User: How does a nanobody grip a mostly helical surface where small hydrophobic patches lie among charged side chains that are costly to pull out of water? My target is an MmcQ-like protein.

Target sequence: MYRKLVEYCLSKKGAVEEYPFGPETTVIKVGGKMFALLPVTADDETASISLKCDPMIASNLREQHECVKPGYHLNKKHWNTVTADGSLSMDELQAMIDHSYDLVLRGMTKAAREAILMRIGG

Starting nanobody: EVQLVESGGGLVQPGGSLRLSCAASGFIFKIWVMGWFRQAPGQEREFVALISASGSSTDYSDSARGRFTISRDNAKNTVYLQMNSLKPEDTGVYFCAAGSTMFRFGVKDIKYWGQGTQVTVSS

The two are predicted to dock like this:
């Protein structure tokens, strides 16, 4: 599960993998901004992923899904930590990753955003 | 199973109005970018409007801007298209669409499509 989530995050245009907090935590950035944070886990272990979320949507998701908790060691208003415990499908996890990515893109200038999305290979 | 079900289409005179609805189920509606596309006979499916997951941002095609309004209700899992000042060139099948980002929302970027509702603008 961990590898599948990281692979999907890196499939987003302009996404890069970094380890600013040491080798046990994967940070995925676009345009220098974090949109995903994952503890490194074995493929047969339960993975988790921390993602940006619209604050009102984040609160609603936590109420509706036990596997969605306030961001661990992150701004709890804007970040959720999601446990891949099987209660959410891969499509649902991917949609949450996309929501986080979209929010980070929205915080950029139009020029910066277009430079990322118009890169060759997309 | 994801389902997007459009309603509200019909026959209307030029200058008239219609309100389309799209009822969504089978996925976490509130985190998706939603939109509307349309297709006239013999033409490719074209973008009409989109709305961000929270509803805070919208975008429109040049032909829709100023006449159409997209909105959403995340509590009801529904997206709407209010169409005013309708013209014969607006005739076509209107499709509800779900995509992952408001910054790439073309036909190839859409994950889920509705079956469509017919809008006919005719004198």
């Amino acid at each position: 599960m961990y590898r599948k989530l990281v692979e999907y995050c890196l499939s987003k245009k302009g996404a890069v993998e970094e380890y600013p907090f040491g080798p046990e935590t994967t940070v995925i950035k676009v345009g220098g901004k974090m949109f995903a944070l994952l503890p490194v886990t074995a493929d047969d272990e339960t993975a988790s992923i921390s993602l940006k979320c619209d604050p009102m949507i984040a609160s609603n998701l936590r109420e509706q899904h036990e596997c969605v908790k306030p961001g661990y060691h992150l701004n709890k208003k804007h970040w959720n930590t999601v446990t891949a415990d099987g209660s959410l499908s891969m499509d649902e996890l991917q949609a949450m990753i996309d929501h986080s990515y979209d929010l980070v893109l929205r915080g950029m200038t139009k020029a910066a955003r277009e430079a990322i999305l118009m890169r060759i290979g997309g | 199973e994801v389902q997007l079900v459009e309603s509200g289409g019909g026959l209307v005179q030029p200058g008239g109005s219609l309100r389309l609805s799209c009822a969504a189920s089978g996925f976490i509606f509130k985190i998706w970018v939603m939109g509307w596309f349309r297709q006239a006979p013999g033409q490719e499916r074209e973008f009409v409007a989109l709305i961000s997951a929270s509803g805070s941002s919208t975008d429109y095609s040049d032909s829709a801007r100023g006449r159409f309004t997209i909105s959403r209700d995340n509590a009801k899992n529904t997206v709407y298209l209010q169409m005013n000042s309708l013209k014969p060139e607006d005739t076509g099948v209107y499709f509800c669409a779900a995509g992952s980002t408001m910054f790439r929302f073309g036909v190839k970027d859409i994950k889920y499509w509705g079956q469509g509702t017919q809008v006919t603008v005719s004198s």

Reply: It needs to cover those patches while offering the charges polar partners. All structures and outcomes here are computed; none of these binders has been made or assayed. Numbering is sequential along each chain, with no antibody scheme. Each design is built on and compared with the reference, the best design so far.

User: Will I28H+M102R let the binder engage the target more strongly?

Reply: No, predicted binding is far weaker. In the reference, CDR1 Ile28 rests against target Glu92, while CDR3 Met102 touches target Arg106 and hydrogen-bonds through its backbone to Asp102. The design has no reliable pose, so neither swap can be singled out.

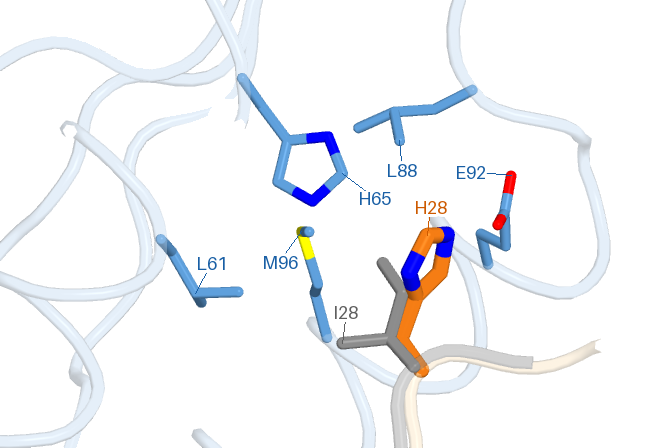
I28H overlaid on the reference pose near target Leu61, His65 and Glu92, with the old side chain gray, the new one orange and target residues blue. Each close-up shows one of several predicted models, with close polar atoms joined by dashes; the description keeps to bonds found in a majority of the models.

User: What's the binding verdict on A53L+S54K+M102N?

Reply: Unfavorable: much weaker predicted binding. CDR2 Ala53 and Ser54 only graze the target, near its Ile57. Larger side chains may crowd that edge, and Asn102 may lose methionine's packing against target Arg106, but the model cannot place this design with confidence.

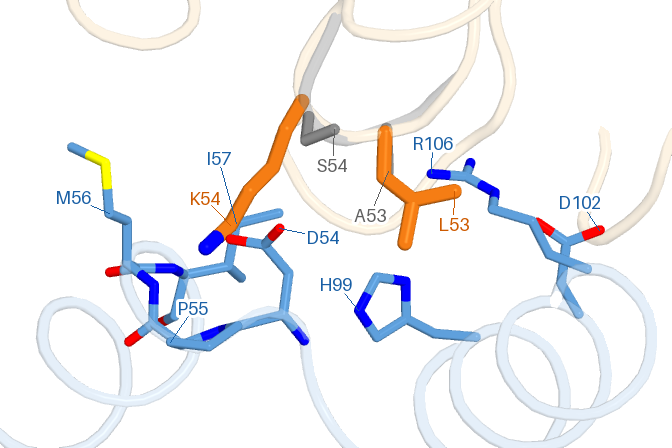
S54K and A53L overlaid on the reference pose near target Asp54, Ile57, His99 and Arg106.

User: I need a binder at least as good as the reference. Does F103Y clear that bar?

Reply: Yes, it is predicted to surpass it, and becomes the reference. The CDR3 ring still lies against target Asp102, Leu105 and Arg113, and trades Arg106 for Leu117. Binder Ile28 gains contact with target His65 and a backbone hydrogen bond to Glu92, and binder Trp32 reaches target Asp91. Tyrosine plausibly suits this mix of leucines and charges by pairing a ring with a polar tip.

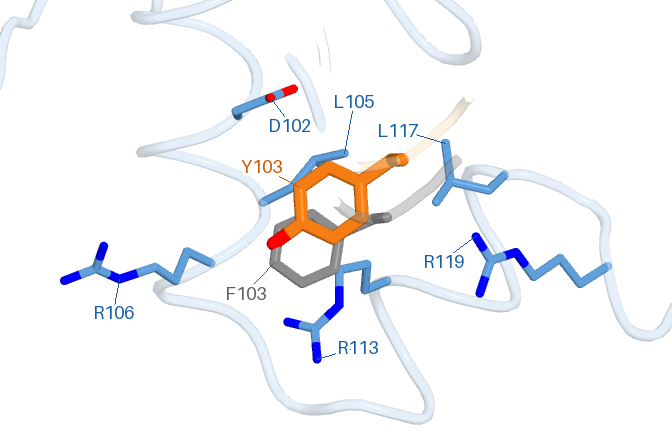
F103Y beside target Asp102, Leu105, Arg113 and Leu117.

User: Briefly: I28D+T101N and binding?

Reply: The pair is predicted to impair it severely, leaving no dependable pose. Asp28 puts a negative charge where isoleucine meets target Glu92, so repulsion is plausible. Replacing binder Thr101 may also disturb its hydrogen bond to target Asp102.

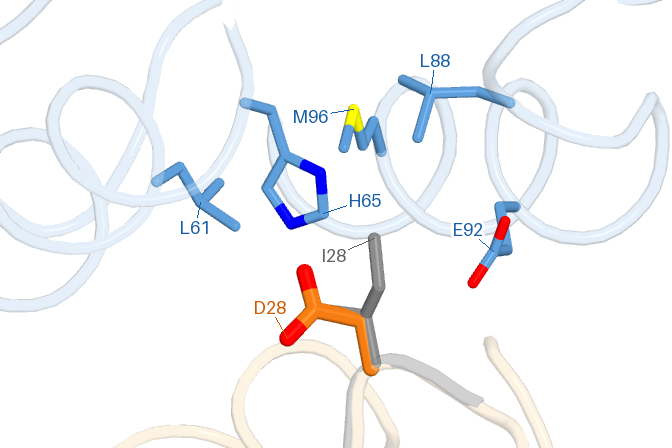
I28D overlaid on the reference pose near target His65 and Glu92.

User: Is I31W+S54Y+S57D an upgrade or a downgrade for binding?

Reply: A large predicted downgrade. CDR1 Ile31 nestles among target Leu61, Glu92, Ala95 and Met96, whereas both CDR2 serines merely skim the surface. Tryptophan may be too bulky for that mostly hydrophobic patch, though the new pose is too uncertain to tell.

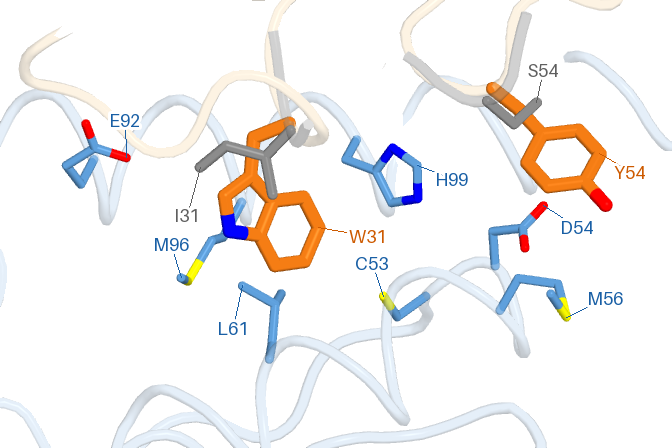
I31W and S54Y with target Asp54, Leu61, Met96 and His99.

User: Will S56Y+S100T make the binder hold on more strongly?

Reply: No, far less strongly in the model. Binder Ser56 hydrogen-bonds to target Arg106, which Tyr56 only brushes. Thr100 keeps serine's contacts with target Ala95 and Asp98, and binder Lys111 gains a bond to target Gln94. The lost bond may contribute, but the contacts hardly explain so large a drop.

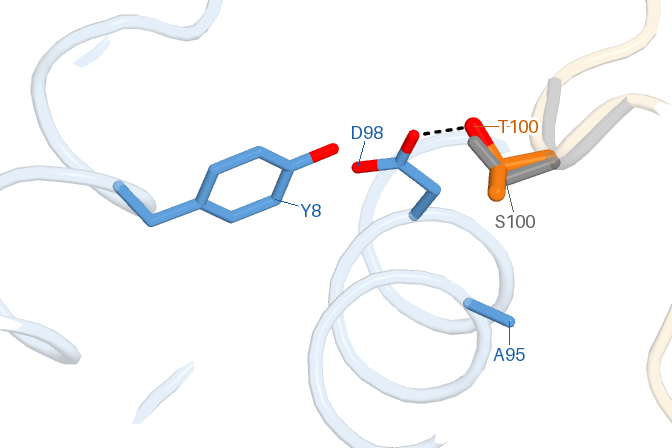
S100T with target Tyr8, Ala95 and Asp98.

User: What's the verdict on W32L+S54L?

Reply: Unfavorable: computed binding is far weaker, with no settled pose. Binder Trp32 covers target Asp91 and Ala95, and leucine may be a poor substitute for its flat ring. The swap at the peripheral binder Ser54 could also be responsible.

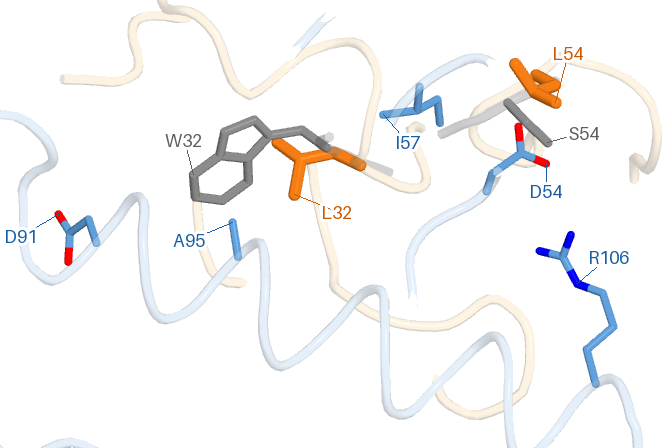
S54L and W32L with target Asp54, Ile57, Asp91 and Ala95.

User: Does V33R+M102H at least match the reference?

Reply: No, it is predicted to fall far short. Binder Val33 scarcely reaches target Asp102, to which binder Met102 bonds through its backbone. Arginine might seem a natural partner for that acid, but no trustworthy pose emerges, and the cause stays open.

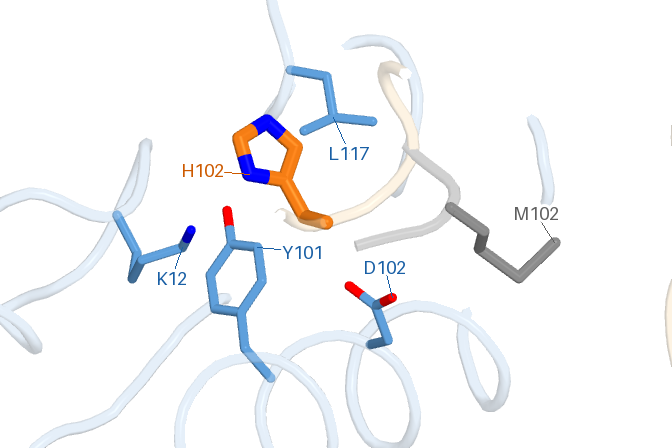
M102H overlaid on the reference pose near target Lys12, Asp102 and Leu117.

User: In short, what does I31N+S100Y+Y112K do to binding?

Reply: It greatly impairs predicted binding. The swaps put three interactions at risk: binder Ile31 on the hydrophobic patch, binder Ser100's hydrogen bond to target Asp98, and binder Tyr112's to target Asp91. With no credible pose, their shares are unknown.

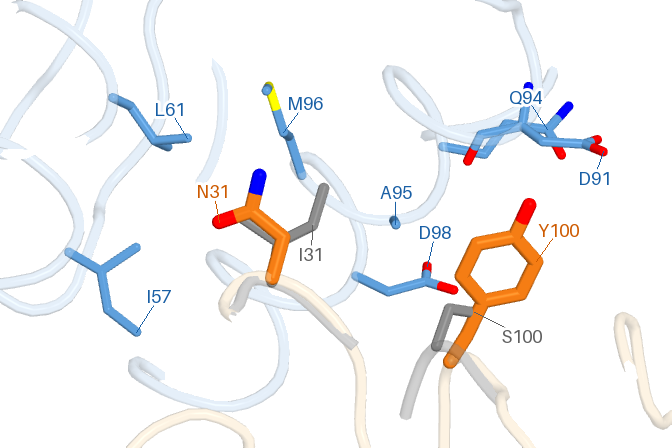
S100Y and I31N overlaid on the reference pose near target Leu61, Ala95, Met96 and Asp98.

User: Is K30E+T101S an upgrade or a downgrade?

Reply: A predicted upgrade, and both swaps join F103Y in the reference. Binder Lys30 lies along target Ile57, Asn60 and Leu61 and bonds to Gln64; Glu30 keeps the Ile57 contact and bonds to Asn60, whose amide can donate to a carboxylate. Ser101 preserves threonine's bond to target Asp102, and binder Ser54 settles against target Asp54. Either swap could account for the gain.

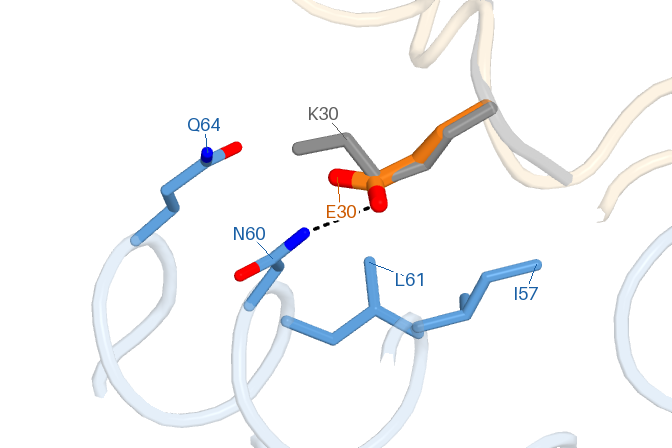
K30E with target Ile57, Asn60, Leu61 and Gln64.

User: Will I31Q+R104I+K111R strengthen the binder's grip?

Reply: No, it is expected to be much weaker. Gln31 keeps target Ala95 and Met96 but exchanges Leu61 for His99. Ile104 reaches target Lys13 and Leu117 where arginine has no steady partner, and Arg111 retains the salt bridge to target Asp91 while bonding to Gln94. A polar amide on the hydrophobic patch may cost more than these added contacts repay.

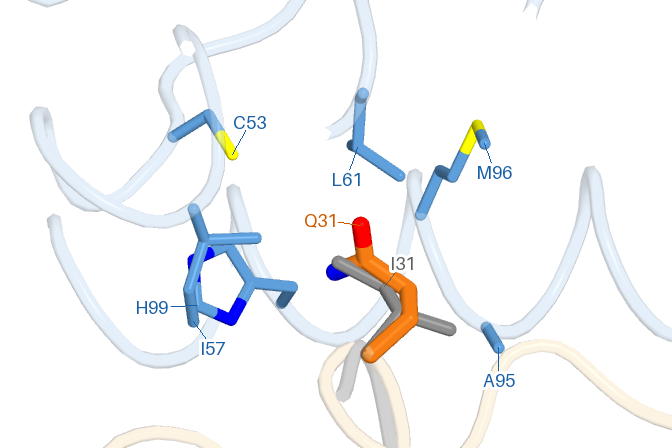
I31Q with target Leu61, Ala95, Met96 and His99.

User: What's the binding verdict on Y103K?

Reply: Unfavorable: far weaker modelled binding. Of tyrosine's packing partners on the target, lysine keeps only Leu117, and it brings a positive charge close to Arg113. Binder Ser101 also loses its bond to target Asp102. Lost ring packing and repulsion probably act together.

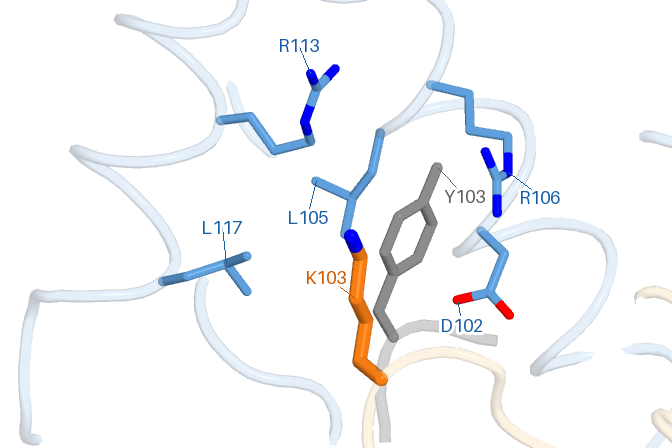
Y103K with target Asp102, Leu105, Arg113 and Leu117.

User: Does W32F+A53P+S57D clear the bar set by the reference?

Reply: Yes, it surpasses it in the predictions, and all three swaps carry forward. Phe32 keeps target Asp91 and Ala95 and adds Glu92. Pro53 presses on target His99, which alanine only grazes. Asp57 replaces serine's hydrogen bond to target Arg106 with a salt bridge, although binder Ser56 loses its own bond there. Closer fit and charge pairing may both help, but no swap is isolated; S57D also appears in an earlier losing design.

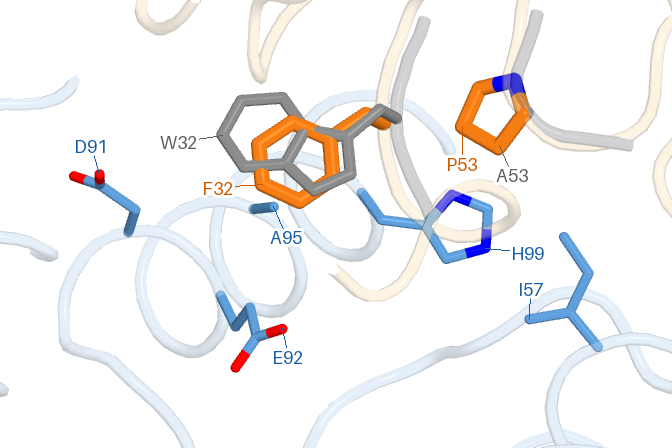
W32F and A53P with target Asp91, Glu92, Ala95 and His99.

User: Briefly: F32W+S101D+Y112R and binding?

Reply: They impair it, by prediction. Trp32 gives up target Glu92, and Asp101 pairs with target Lys12 in place of serine's contacts with Asp98 and Asp102. Arg112 loses tyrosine's hydrogen bond to target Asp91, and binder Lys111 loses its salt bridge there. The looser hold on that acid may outweigh the new charge pair.

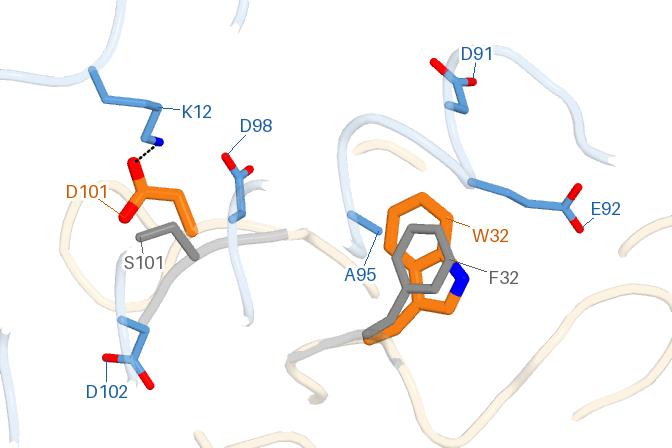
F32W and S101D with target Lys12, Asp91, Glu92 and Asp102.

User: Is S54P+S100G an upgrade or a downgrade?

Reply: Neither; it is a predicted sideways move, so the reference stays. Pro54 sits more snugly than serine against target Asp54 and Ile57. Gly100 forfeits the hydrogen bond to target Asp98, and binder Ser101 loses its bond to target Asp102. Gains and losses may cancel.

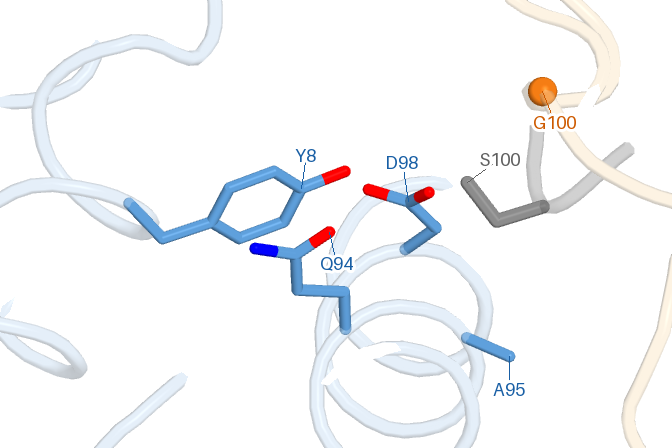
S100G with target Gln94, Ala95 and Asp98.

User: Will S101Q let the binder engage more strongly?

Reply: No, about as strongly in the model, and it is not kept. Glutamine still touches target Asp98 but hydrogen-bonds to Lys12 instead of Asp102, suggesting that either partner serves a neutral polar side chain here.

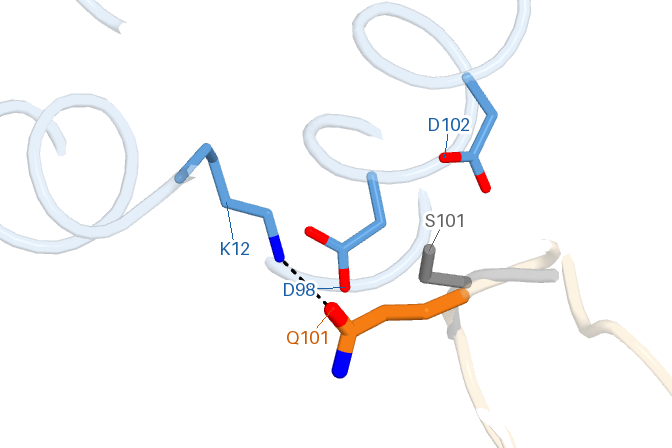
S101Q with target Lys12, Asp98 and Asp102.

User: What's the verdict on E30M+S56Q+M102L?

Reply: Indifferent: no real predicted change, so the reference stands. Met30 replaces glutamate's hydrogen bond with broader packing on target Ile57, Asn60 and Leu61. Gln56, like serine, only skims target Arg106. Leu102 keeps the backbone bond to target Asp102 and leans against it, while binder Ser101 loses its contacts. Packing may compensate for the lost bonds.

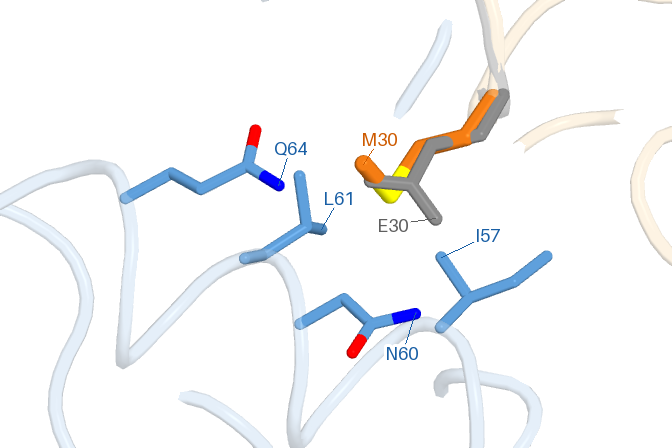
E30M with target Ile57, Asn60 and Leu61.

User: Is I28P at least as good as the reference?

Reply: No, its predicted binding falls short. Proline still touches target Glu92 but loses His65 and the backbone hydrogen bond, probably because it has no backbone NH to donate. Binder Phe32 and Tyr112 also let go of target Asp91.

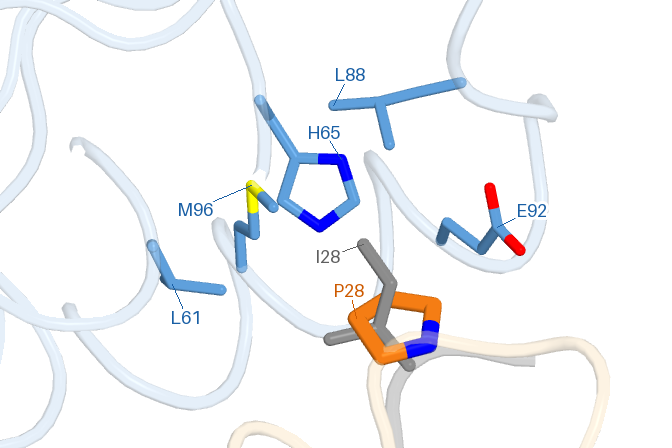
I28P with target His65, Leu88 and Glu92.

User: Which design comes out best, and what does this target want from a binder?

Reply: The best carries K30E+W32F+A53P+S57D+T101S+F103Y. It is predicted to bind far better than the start, with a confidently modelled interface.

Its sequence: EVQLVESGGGLVQPGGSLRLSCAASGFIFEIFVMGWFRQAPGQEREFVALISPSGSDTDYSDSARGRFTISRDNAKNTVYLQMNSLKPEDTGVYFCAAGSSMYRFGVKDIKYWGQGTQVTVSS

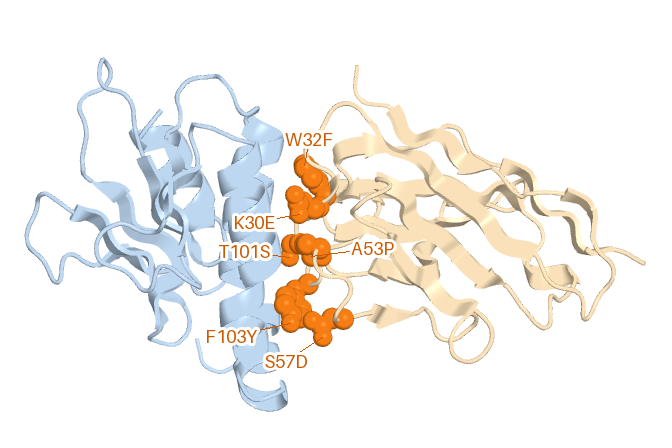
The whole final complex, target pale blue and binder pale orange, with side chains that differ from the start as orange spheres.

In CDR1, the predictions favor isoleucine at 28 against target His65 and Glu92, isoleucine at 31 on target Ala95 and Met96, and an aromatic ring at 32. Position 30 appears to accept glutamate or methionine. In CDR2, they favor proline at 53 against target His99 and aspartate at 57 opposite target Arg106, though these succeed as a group with W32F.

In CDR3, the clearest preference is tyrosine at 103, against target Leu105, Arg113 and Leu117. Serines at 100 and 101 suit target Asp98 and Asp102 with some latitude, and binder position 102 appears to take methionine or leucine. Binder Lys111 and Tyr112 hold target Asp91.

The predictions argue against lysine at 103 and proline at 28. Less certainly, because the swaps come in combinations, they disfavor polar replacements at binder positions 28, 31 and 102, and bulky ones at 31 and 54.